# Substitutions in a nanobody directed at a Pseudomonas acyl carrier protein

The target was a putative acyl carrier protein from Pseudomonas. The modelled site was a mostly helical surface where hydrophobic side chains lay among aspartates and glutamates.

Target sequence: MNASVAQTCIESKVIALLSGYFPTSQGKIGRCSRLVEDLNVDSVDVVEIIIMLDEAFNVDLPPYQVEAWNSVSDIIHSVAAARGA

Starting nanobody (VHH): QVQLQESGGGLVQAGGSLRLSCAASGRTSSLVSMGWFRQAPGKEREFVAAVFWRSGYTYYADSVKGRFTISRDNAKNTVFLQMNSLKPEDTAVYYCAGAGPYGRFRRASSYDYWGKGTQVTVSS

Backbone model:
């Protein structure tokens, strides 16, 4: 198995988890979706999303990466990095 | 600090239903999630279900998925566990638990606040 397959699995699972977290009326979530502008994420949502991701991937996402999140792609990269470390 | 009080436990026949309630009081703004754990005699405390306070997102143990439904009423600071299709193996003391912003919702050690528990007994 190669790194590109592992990244695709992480991406798919992150998108599935976020799609379950937000109301179905939010529309389709993708890697380019913006957290504030498209998904109306606030600081309370971020806390809940971190816990959900930590549990699902058995990781401990570092706060400094979370503070830099702007899009779903950023979340995917944070999870991938935490899994590789 | 947060205080949690469970209610709704009791004796029920297999196949029956019960609804548990857990009222939270005190500094409830510190809560991120609430959940239910259960403990049968001689066993470790086992995760049952949890709900995120803000979003309402829910998680269930595999053994109860499809039979139990967790929900919350933010206006009343109350979490509910609707238990359907009950089996004798569901017999346990059920504990309400509340957690702040960190930890794992399936892990009992992540929860800072605990109720005293309510007994659920399912007879065959």
């Amino acid at each position: 198995m190669n790194a590109s397959v592992a990244q695709t699995c992480i991406e798919s699972k992150v998108i599935a988890l976020l799609s379950g977290y937000f109301p179905t009326s939010q529309g389709k979530i993708g890697r380019c979706s913006r957290l504030v502008e498209d998904l109306n994420v606030d600081s309370v949502d971020v806390v809940e999303i971190i816990i959900m991701l930590d549990e699902a991937f058995n990781v401990d996402l570092p706060p400094y990466q979370v503070e830099a999140w702007n899009s779903v792609s950023d979340i995917i990269h944070s999870v991938a990095a935490a899994r590789g470390a | 600090q947060v205080q949690l009080q469970e209610s709704g436990g009791g004796l029920v026949q297999a196949g029956g239903s019960l609804r548990l309630s857990c009222a939270a009081s005190g500094r409830t703004s510190s809560l991120v999630s609430m959940g239910w754990f259960r403990q049968a005699p001689g066993k470790e405390r086992e995760f049952v279900a949890a709900v995120f306070w803000r979003s309402g997102y829910t998680y269930y143990a595999d053994s109860v998925k499809g039979r139990f439904t967790i929900s919350r009423d933010n206006a009343k600071n109350t979490v509910f566990l609707q238990m359907n299709s009950l089996k004798p193996e569901d017999t346990a003391v059920y504990y309400c638990a509340g957690a702040g912003p960190y930890g794992r919702f399936r892990r009992a050690s992540s929860y800072d606040y605990w109720g005293k528990g309510t007994q659920v007994t399912v007879s065959s």

All structures and binding outcomes here were computed, and none was measured. Residues are numbered sequentially along each chain, not by an antibody scheme, and every substitution was made in the binder.

In the starting design, CDR1 residue V32 rested on target V47. In CDR2, F52 covered target E48, I51 and M52, R54 and S55 hydrogen-bonded to target E48, and Y57 lay against target G20, Y21 and M52. CDR3 residues R104, F105 and R106 met the target stretch from D54 to D60. Each trial was made from the running best and compared with it.

## CDR3 and CDR2 along the target helix

Trial 1, G100->T/G103->A/F105->G, was predicted to weaken binding. Both glycines had grazed target I51, and F105 had leaned on target E55. The variant could not be placed reliably on the target, so neither the added bulk nor the lost ring could be singled out.

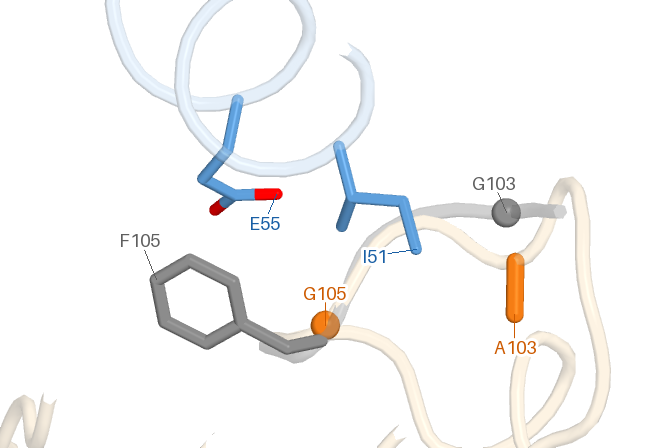
F105->G and G103->A laid onto the earlier pose near target I51 and E55, with old side chains gray, new ones orange and target residues blue. Only one of the repeated predictions is pictured each time, with dashes for its possible hydrogen bonds; the text follows the consensus of the predictions, so the two can differ.

In trial 2, R54->P/Y102->L/F105->R also weakened predicted binding. Proline removed the charge that R54 had paired with target D42, arginine replaced the ring beside target E55, and Y102 had no steady contact to lose. No dependable pose emerged to show which change mattered.

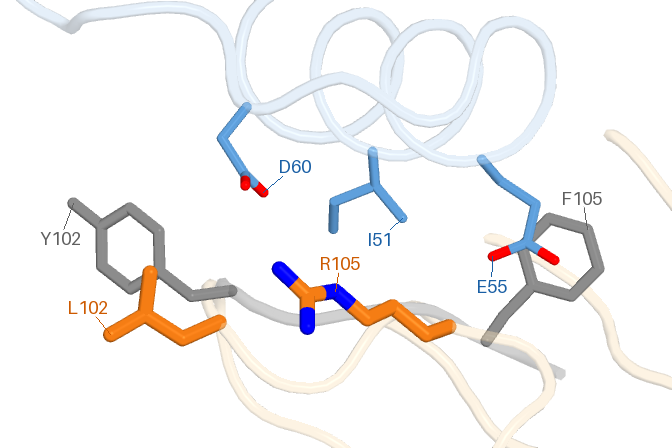
F105->R and Y102->L overlaid on the earlier pose, with target I51, E55 and D60.

Trial 3 combined F52->L/Y102->L/F105->I, was predicted to strengthen binding greatly, and became the running best. Binder L52 still covered target E48, I51 and M52, I105 reached target I51 as well as E55, and L102 made no steady contact. Elsewhere, binder W53 gained a backbone hydrogen bond to target E48 and binder Y57 bonded to the backbone of target G20 and Y21, while binder R104 stopped packing against target E55. Smaller aliphatic side chains may have let the loops settle more closely, although no substitution was isolated.

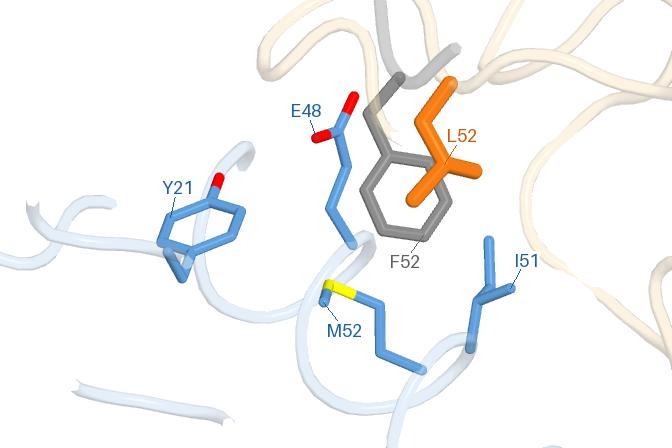
F52->L among target Y21, E48, I51 and M52.

## The surface around target V47 and E48

For R54->Y/Y57->W, trial 4, the prediction was much weaker binding. Y54 preserved the packing against target V44 and E48 and the backbone bond to E48, but lacked the arginine's salt bridges to target D42 and D45. W57 likewise kept its packing and lost its hydrogen bonds to the target backbone. Packing alone apparently did not compensate for the missing polar contacts.

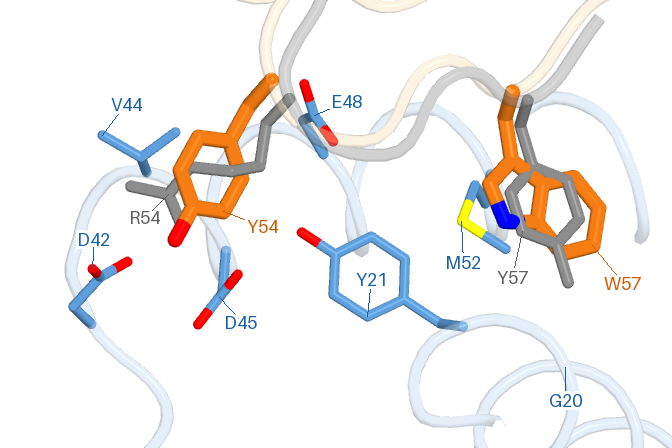
R54->Y and Y57->W with target G20, Y21, D42, V44, D45, E48 and M52.

V32->I/I105->L, in trial 5, left predicted binding about the same and was not kept. I32 sat on target V47 as valine had, while L105 held target I51 but let go of E55. A new salt bridge between binder R107 and target D60 brought no evident net benefit.

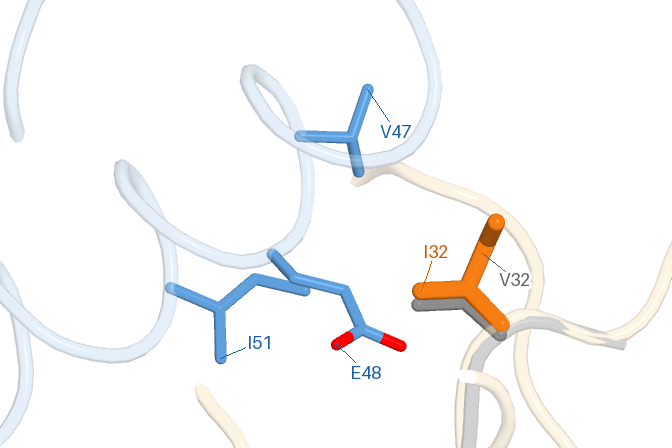
V32->I beside target V47, E48 and I51.

Trial 6, R54->G/R106->T, was predicted to weaken binding sharply. G54 retained only the backbone bond to target E48, and T106 merely brushed target E55, where arginine had formed a salt bridge. Binder Y57 also lost its hydrogen bonds. Removing two positive charges from an acidic interface was a plausible cause.

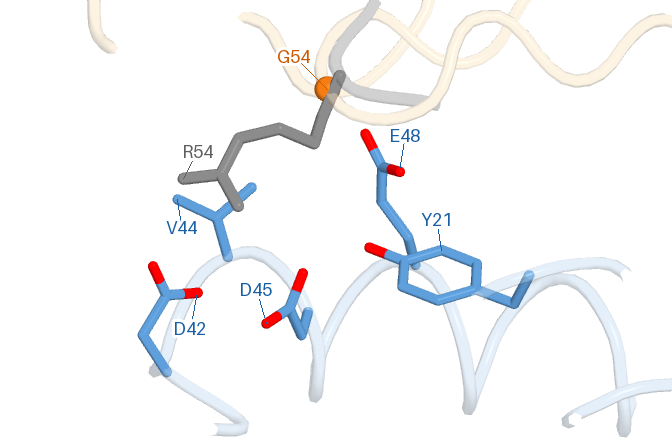
R54->G with target Y21, D42, V44, D45 and E48.

## CDR2 from target M52 to the acidic patches

With Y57->L/P101->G, trial 7, predicted binding strengthened, and both substitutions were carried forward. L57 touched only target M52, giving up the tyrosine's contacts with target G20 and Y21. G101 only skimmed target V47, on which proline had rested, but binder L102 now packed there, while binder L52 lost target M52. Glycine may have freed CDR3 to reposition its leucine, though the contacts, mostly losses, did not clearly explain the gain.

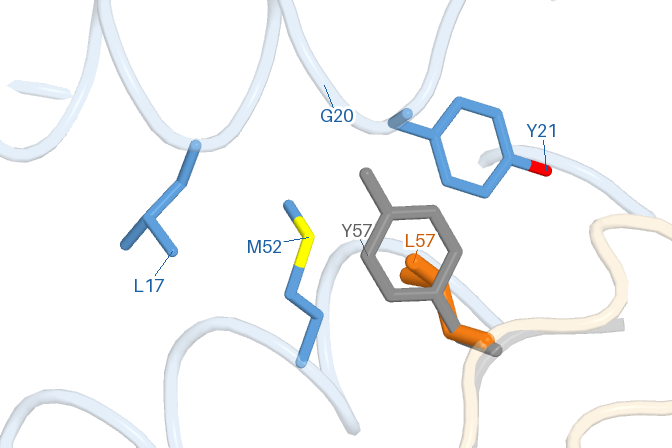
Y57->L near target L17, G20, Y21 and M52.

Trial 8 introduced L52->F/Y59->M, and computed binding became far weaker. Both new side chains kept the old contacts and added target M52. In CDR3, the backbones of I105 and R106 gained hydrogen bonds to target E55, but R104 lost its salt bridge to that residue and its bond to the backbone of target D54. The extra packing may have come at the cost of shifting CDR3.

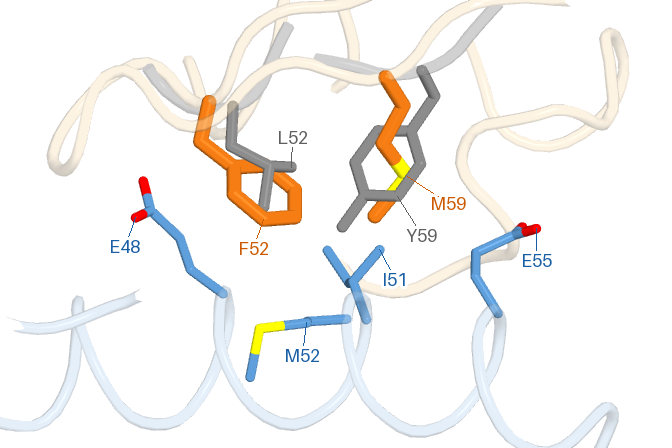
L52->F and Y59->M facing target E48, I51, M52 and E55.

The single substitution R54->S, trial 9, was predicted to weaken binding greatly. Arginine had bridged target D42 and D45 while lying along target V44 and E48, whereas the serine variant had no reliable placement. A short, neutral side chain presumably offered neither the reach nor the charge for this patch.

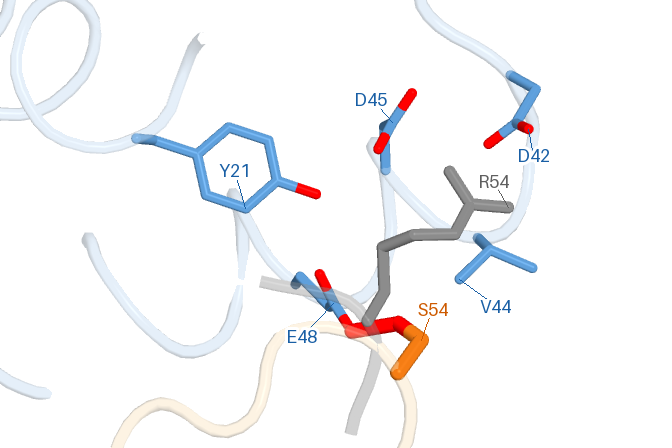
R54->S with target Y21, D42, V44, D45 and E48.

S55->E, in trial 10, also produced a large predicted loss of binding. Serine had nestled against target Y21 and hydrogen-bonded to target E48 through both backbone and side chain. The variant's pose was uncertain, but a longer, negative side chain would probably be crowded here and repelled by the target glutamate.

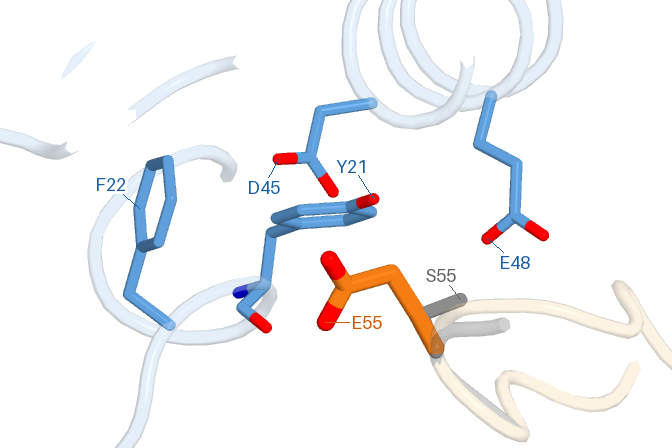
S55->E superimposed on the earlier pose, with target Y21, F22, D45 and E48.

Trial 11, R54->L/L57->R/R104->F, was expected to weaken binding severely. It removed arginines that had paired with target D42 and D45 on one side and target E55 and D60 on the other, and put a charge where leucine had met target M52. No trustworthy pose resulted. The loss of R54 alone might have sufficed, given trial 9.

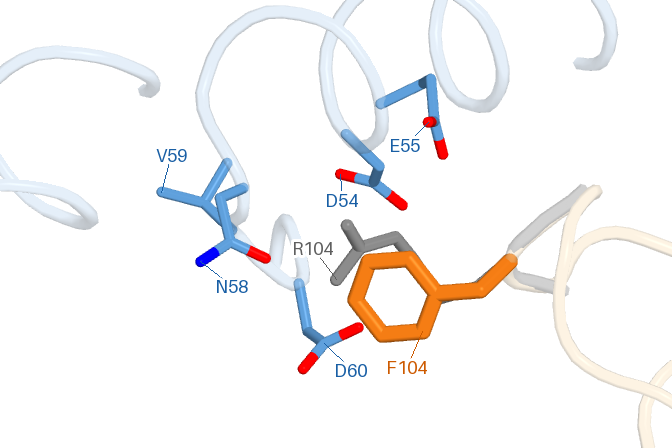
R104->F laid onto the earlier pose, with target D54, E55, N58, V59 and D60.

## CDR1 and CDR3 around target I51

In trial 12, S33->Y/L102->Y/R104->F weakened modelled binding. Y33 gained a contact with target I51, and Y102 left target V47 to spread over I50, I51, D54 and P63, hydrogen-bonding to D54. F104, however, only rested on target D60, without the arginine's salt bridges and hydrogen bonds. The added aromatic contacts apparently did not repay that loss.

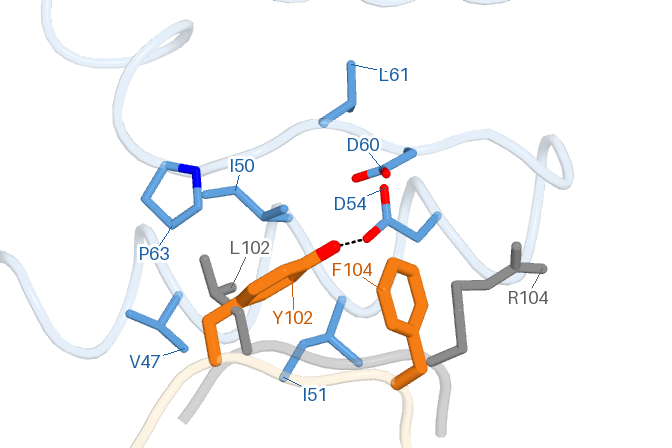
L102->Y and R104->F with target V47, I50, I51, D54, D60, L61 and P63.

Trial 13 made V32->I alone, with no appreciable change in predicted binding. Either side chain lay against target V47, so the extra carbon seemed tolerated but unproductive. The running best kept valine.

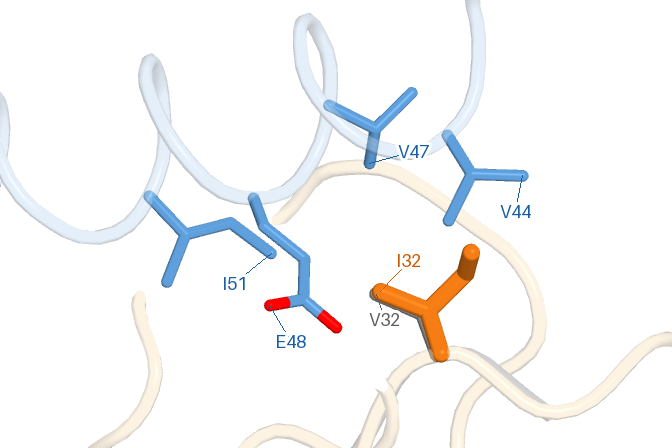
V32->I near target V44, V47, E48 and I51.

G103->V/I105->W, trial 14, was predicted to weaken binding substantially. V103 pressed on target I51, which glycine had only grazed, and W105 kept the contacts with target I51 and E55. Between them, binder R104 lost its salt bridge to target E55 and its hydrogen bonds to target D54 and N58, suggesting that bulkier neighbours displaced it.

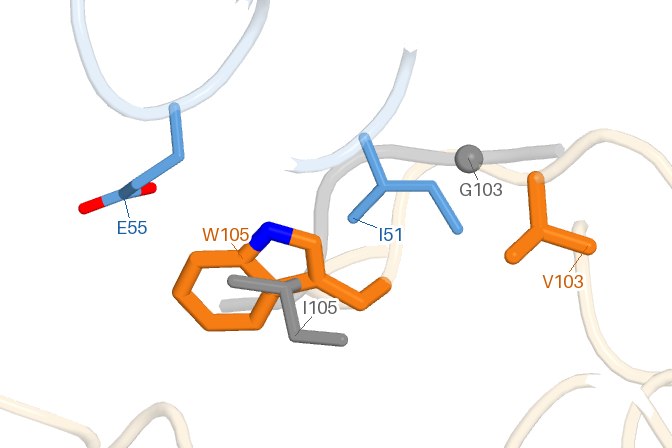
I105->W and G103->V beside target I51 and E55.

## The CDR2 backbone at target E48

Trial 15, W53->L, was predicted to strengthen binding and became the running best. Tryptophan and leucine made the same backbone hydrogen bond to target E48, so the contacts did not explain the gain. An effect on the shape of the loop was one possibility.

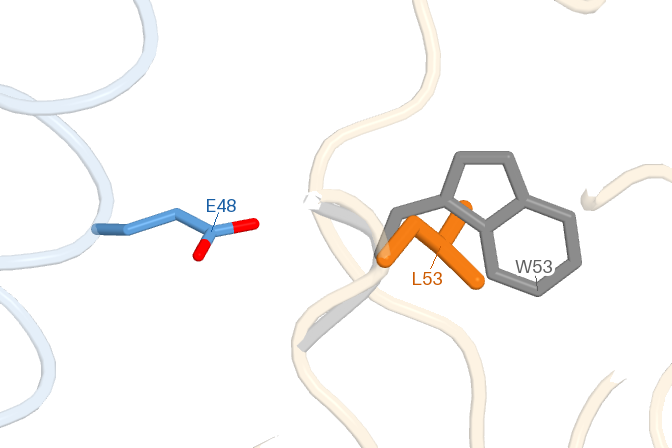
W53->L next to target E48.

After L52->V/S55->R in trial 16, predicted binding was much weaker. The shorter V52 no longer reached target I51. R55 gained a hydrogen bond to the backbone of target Y21 but lacked the serine's side-chain bond to target E48. That glutamate also lost its bond from binder L53 and its packing with binder R54, so the pair appeared to loosen the loop's hold on it.

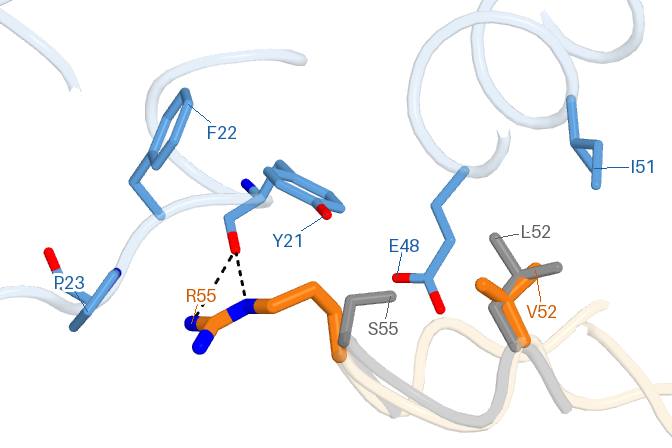
S55->R and L52->V with target Y21, F22, P23, E48 and I51.

## The CDR3 and CDR2 loop positions

Trial 17, L102->N/R104->Y, weakened binding in the prediction. N102 kept target I50 but lost V47, and Y104 simply lay against target E55, without the salt bridges to target E55 and D60 or the hydrogen bond to N58. As in trial 12, an aromatic ring seemed a poor replacement for this arginine, though the substitution was not isolated.

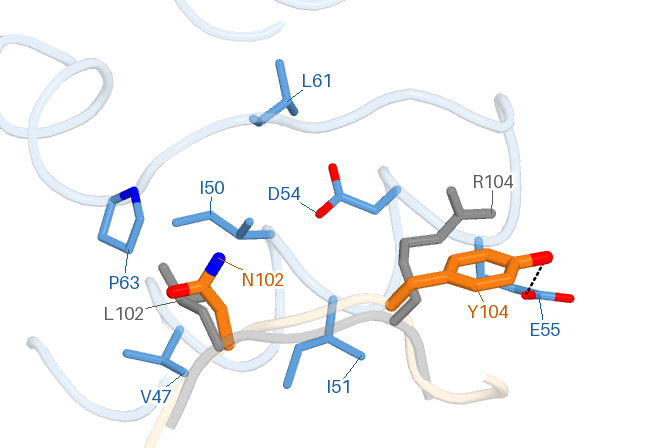
R104->Y and L102->N with target V47, I50, I51, D54, E55, L61 and P63.

G103->Y alone, trial 18, was predicted to weaken binding greatly. Tyrosine made hardly more contact with target I51 than glycine had, and binder R104 again lost its salt bridge to target E55. Together with the alanine and valine variants, this suggested that the loop depended on glycine's small size or backbone freedom.

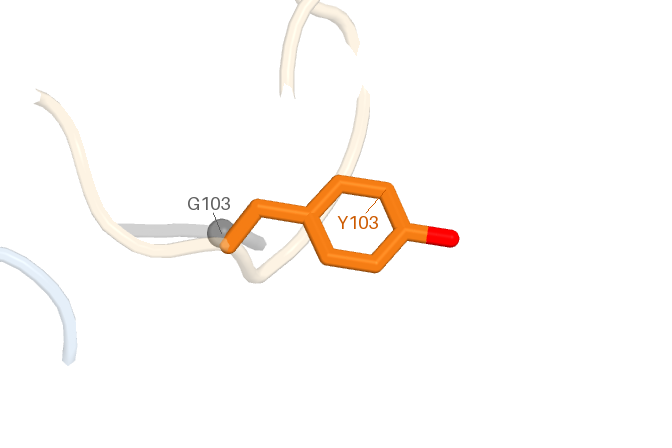
G103->Y, with no target residue close enough to be drawn.

In trial 19, L53->I left computed binding essentially unchanged, and leucine was retained. The backbone hydrogen bond to target E48 persisted, as expected for a contact that did not involve the side chain.

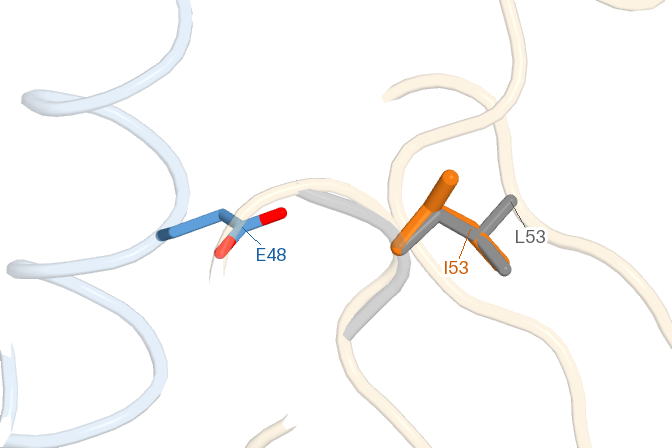
L53->I next to target E48.

## What the target wants from a binder

The overall best was the design from trial 15, carrying F52->L/W53->L/Y57->L/P101->G/Y102->L/F105->I. It was predicted to bind far more strongly than the starting nanobody, and its interface was modelled with confidence.

Final sequence: QVQLQESGGGLVQAGGSLRLSCAASGRTSSLVSMGWFRQAPGKEREFVAAVLLRSGLTYYADSVKGRFTISRDNAKNTVFLQMNSLKPEDTAVYYCAGAGGLGRIRRASSYDYWGKGTQVTVSS

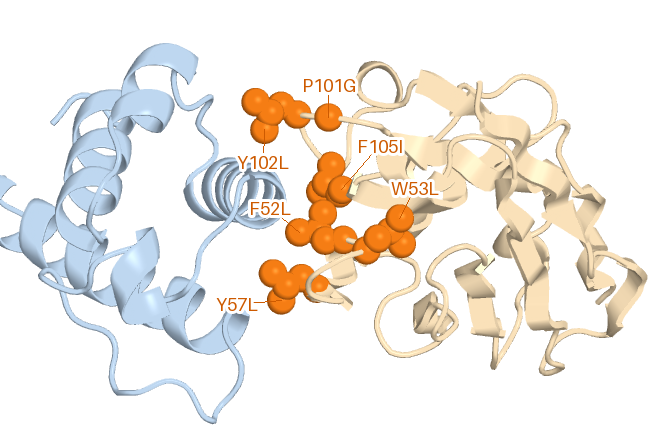
The whole final complex, with the target pale blue, the binder pale orange and side chains that differ from the start as orange spheres.

The predictions favored arginines at the acidic edges of the site: binder R54 against target D42 and D45, binder R104 against target E55 and D60, and binder R106 against target E55. The evidence was firmest for R54, the only one replaced on its own. They also favored a small polar residue, S55, which joined the backbone of binder positions 53 to 55 in holding target E48.

Across the hydrophobic middle, the predictions favored medium-sized aliphatic side chains: binder L52 and I105 on target I51, binder L57 on target M52, and binder L102 on target V47 and I50, with G101 beside it in the loop. These arrived in groups, so their individual shares remained unknown. Leucine or isoleucine served at binder position 53, and valine or isoleucine at 32.

The predictions disfavored variants that removed the interface arginines, put a long charged residue at binder position 55, or replaced G103. Variants that added aromatic bulk also fared worse, even when they touched more of the target, probably because they gave up salt bridges in the exchange.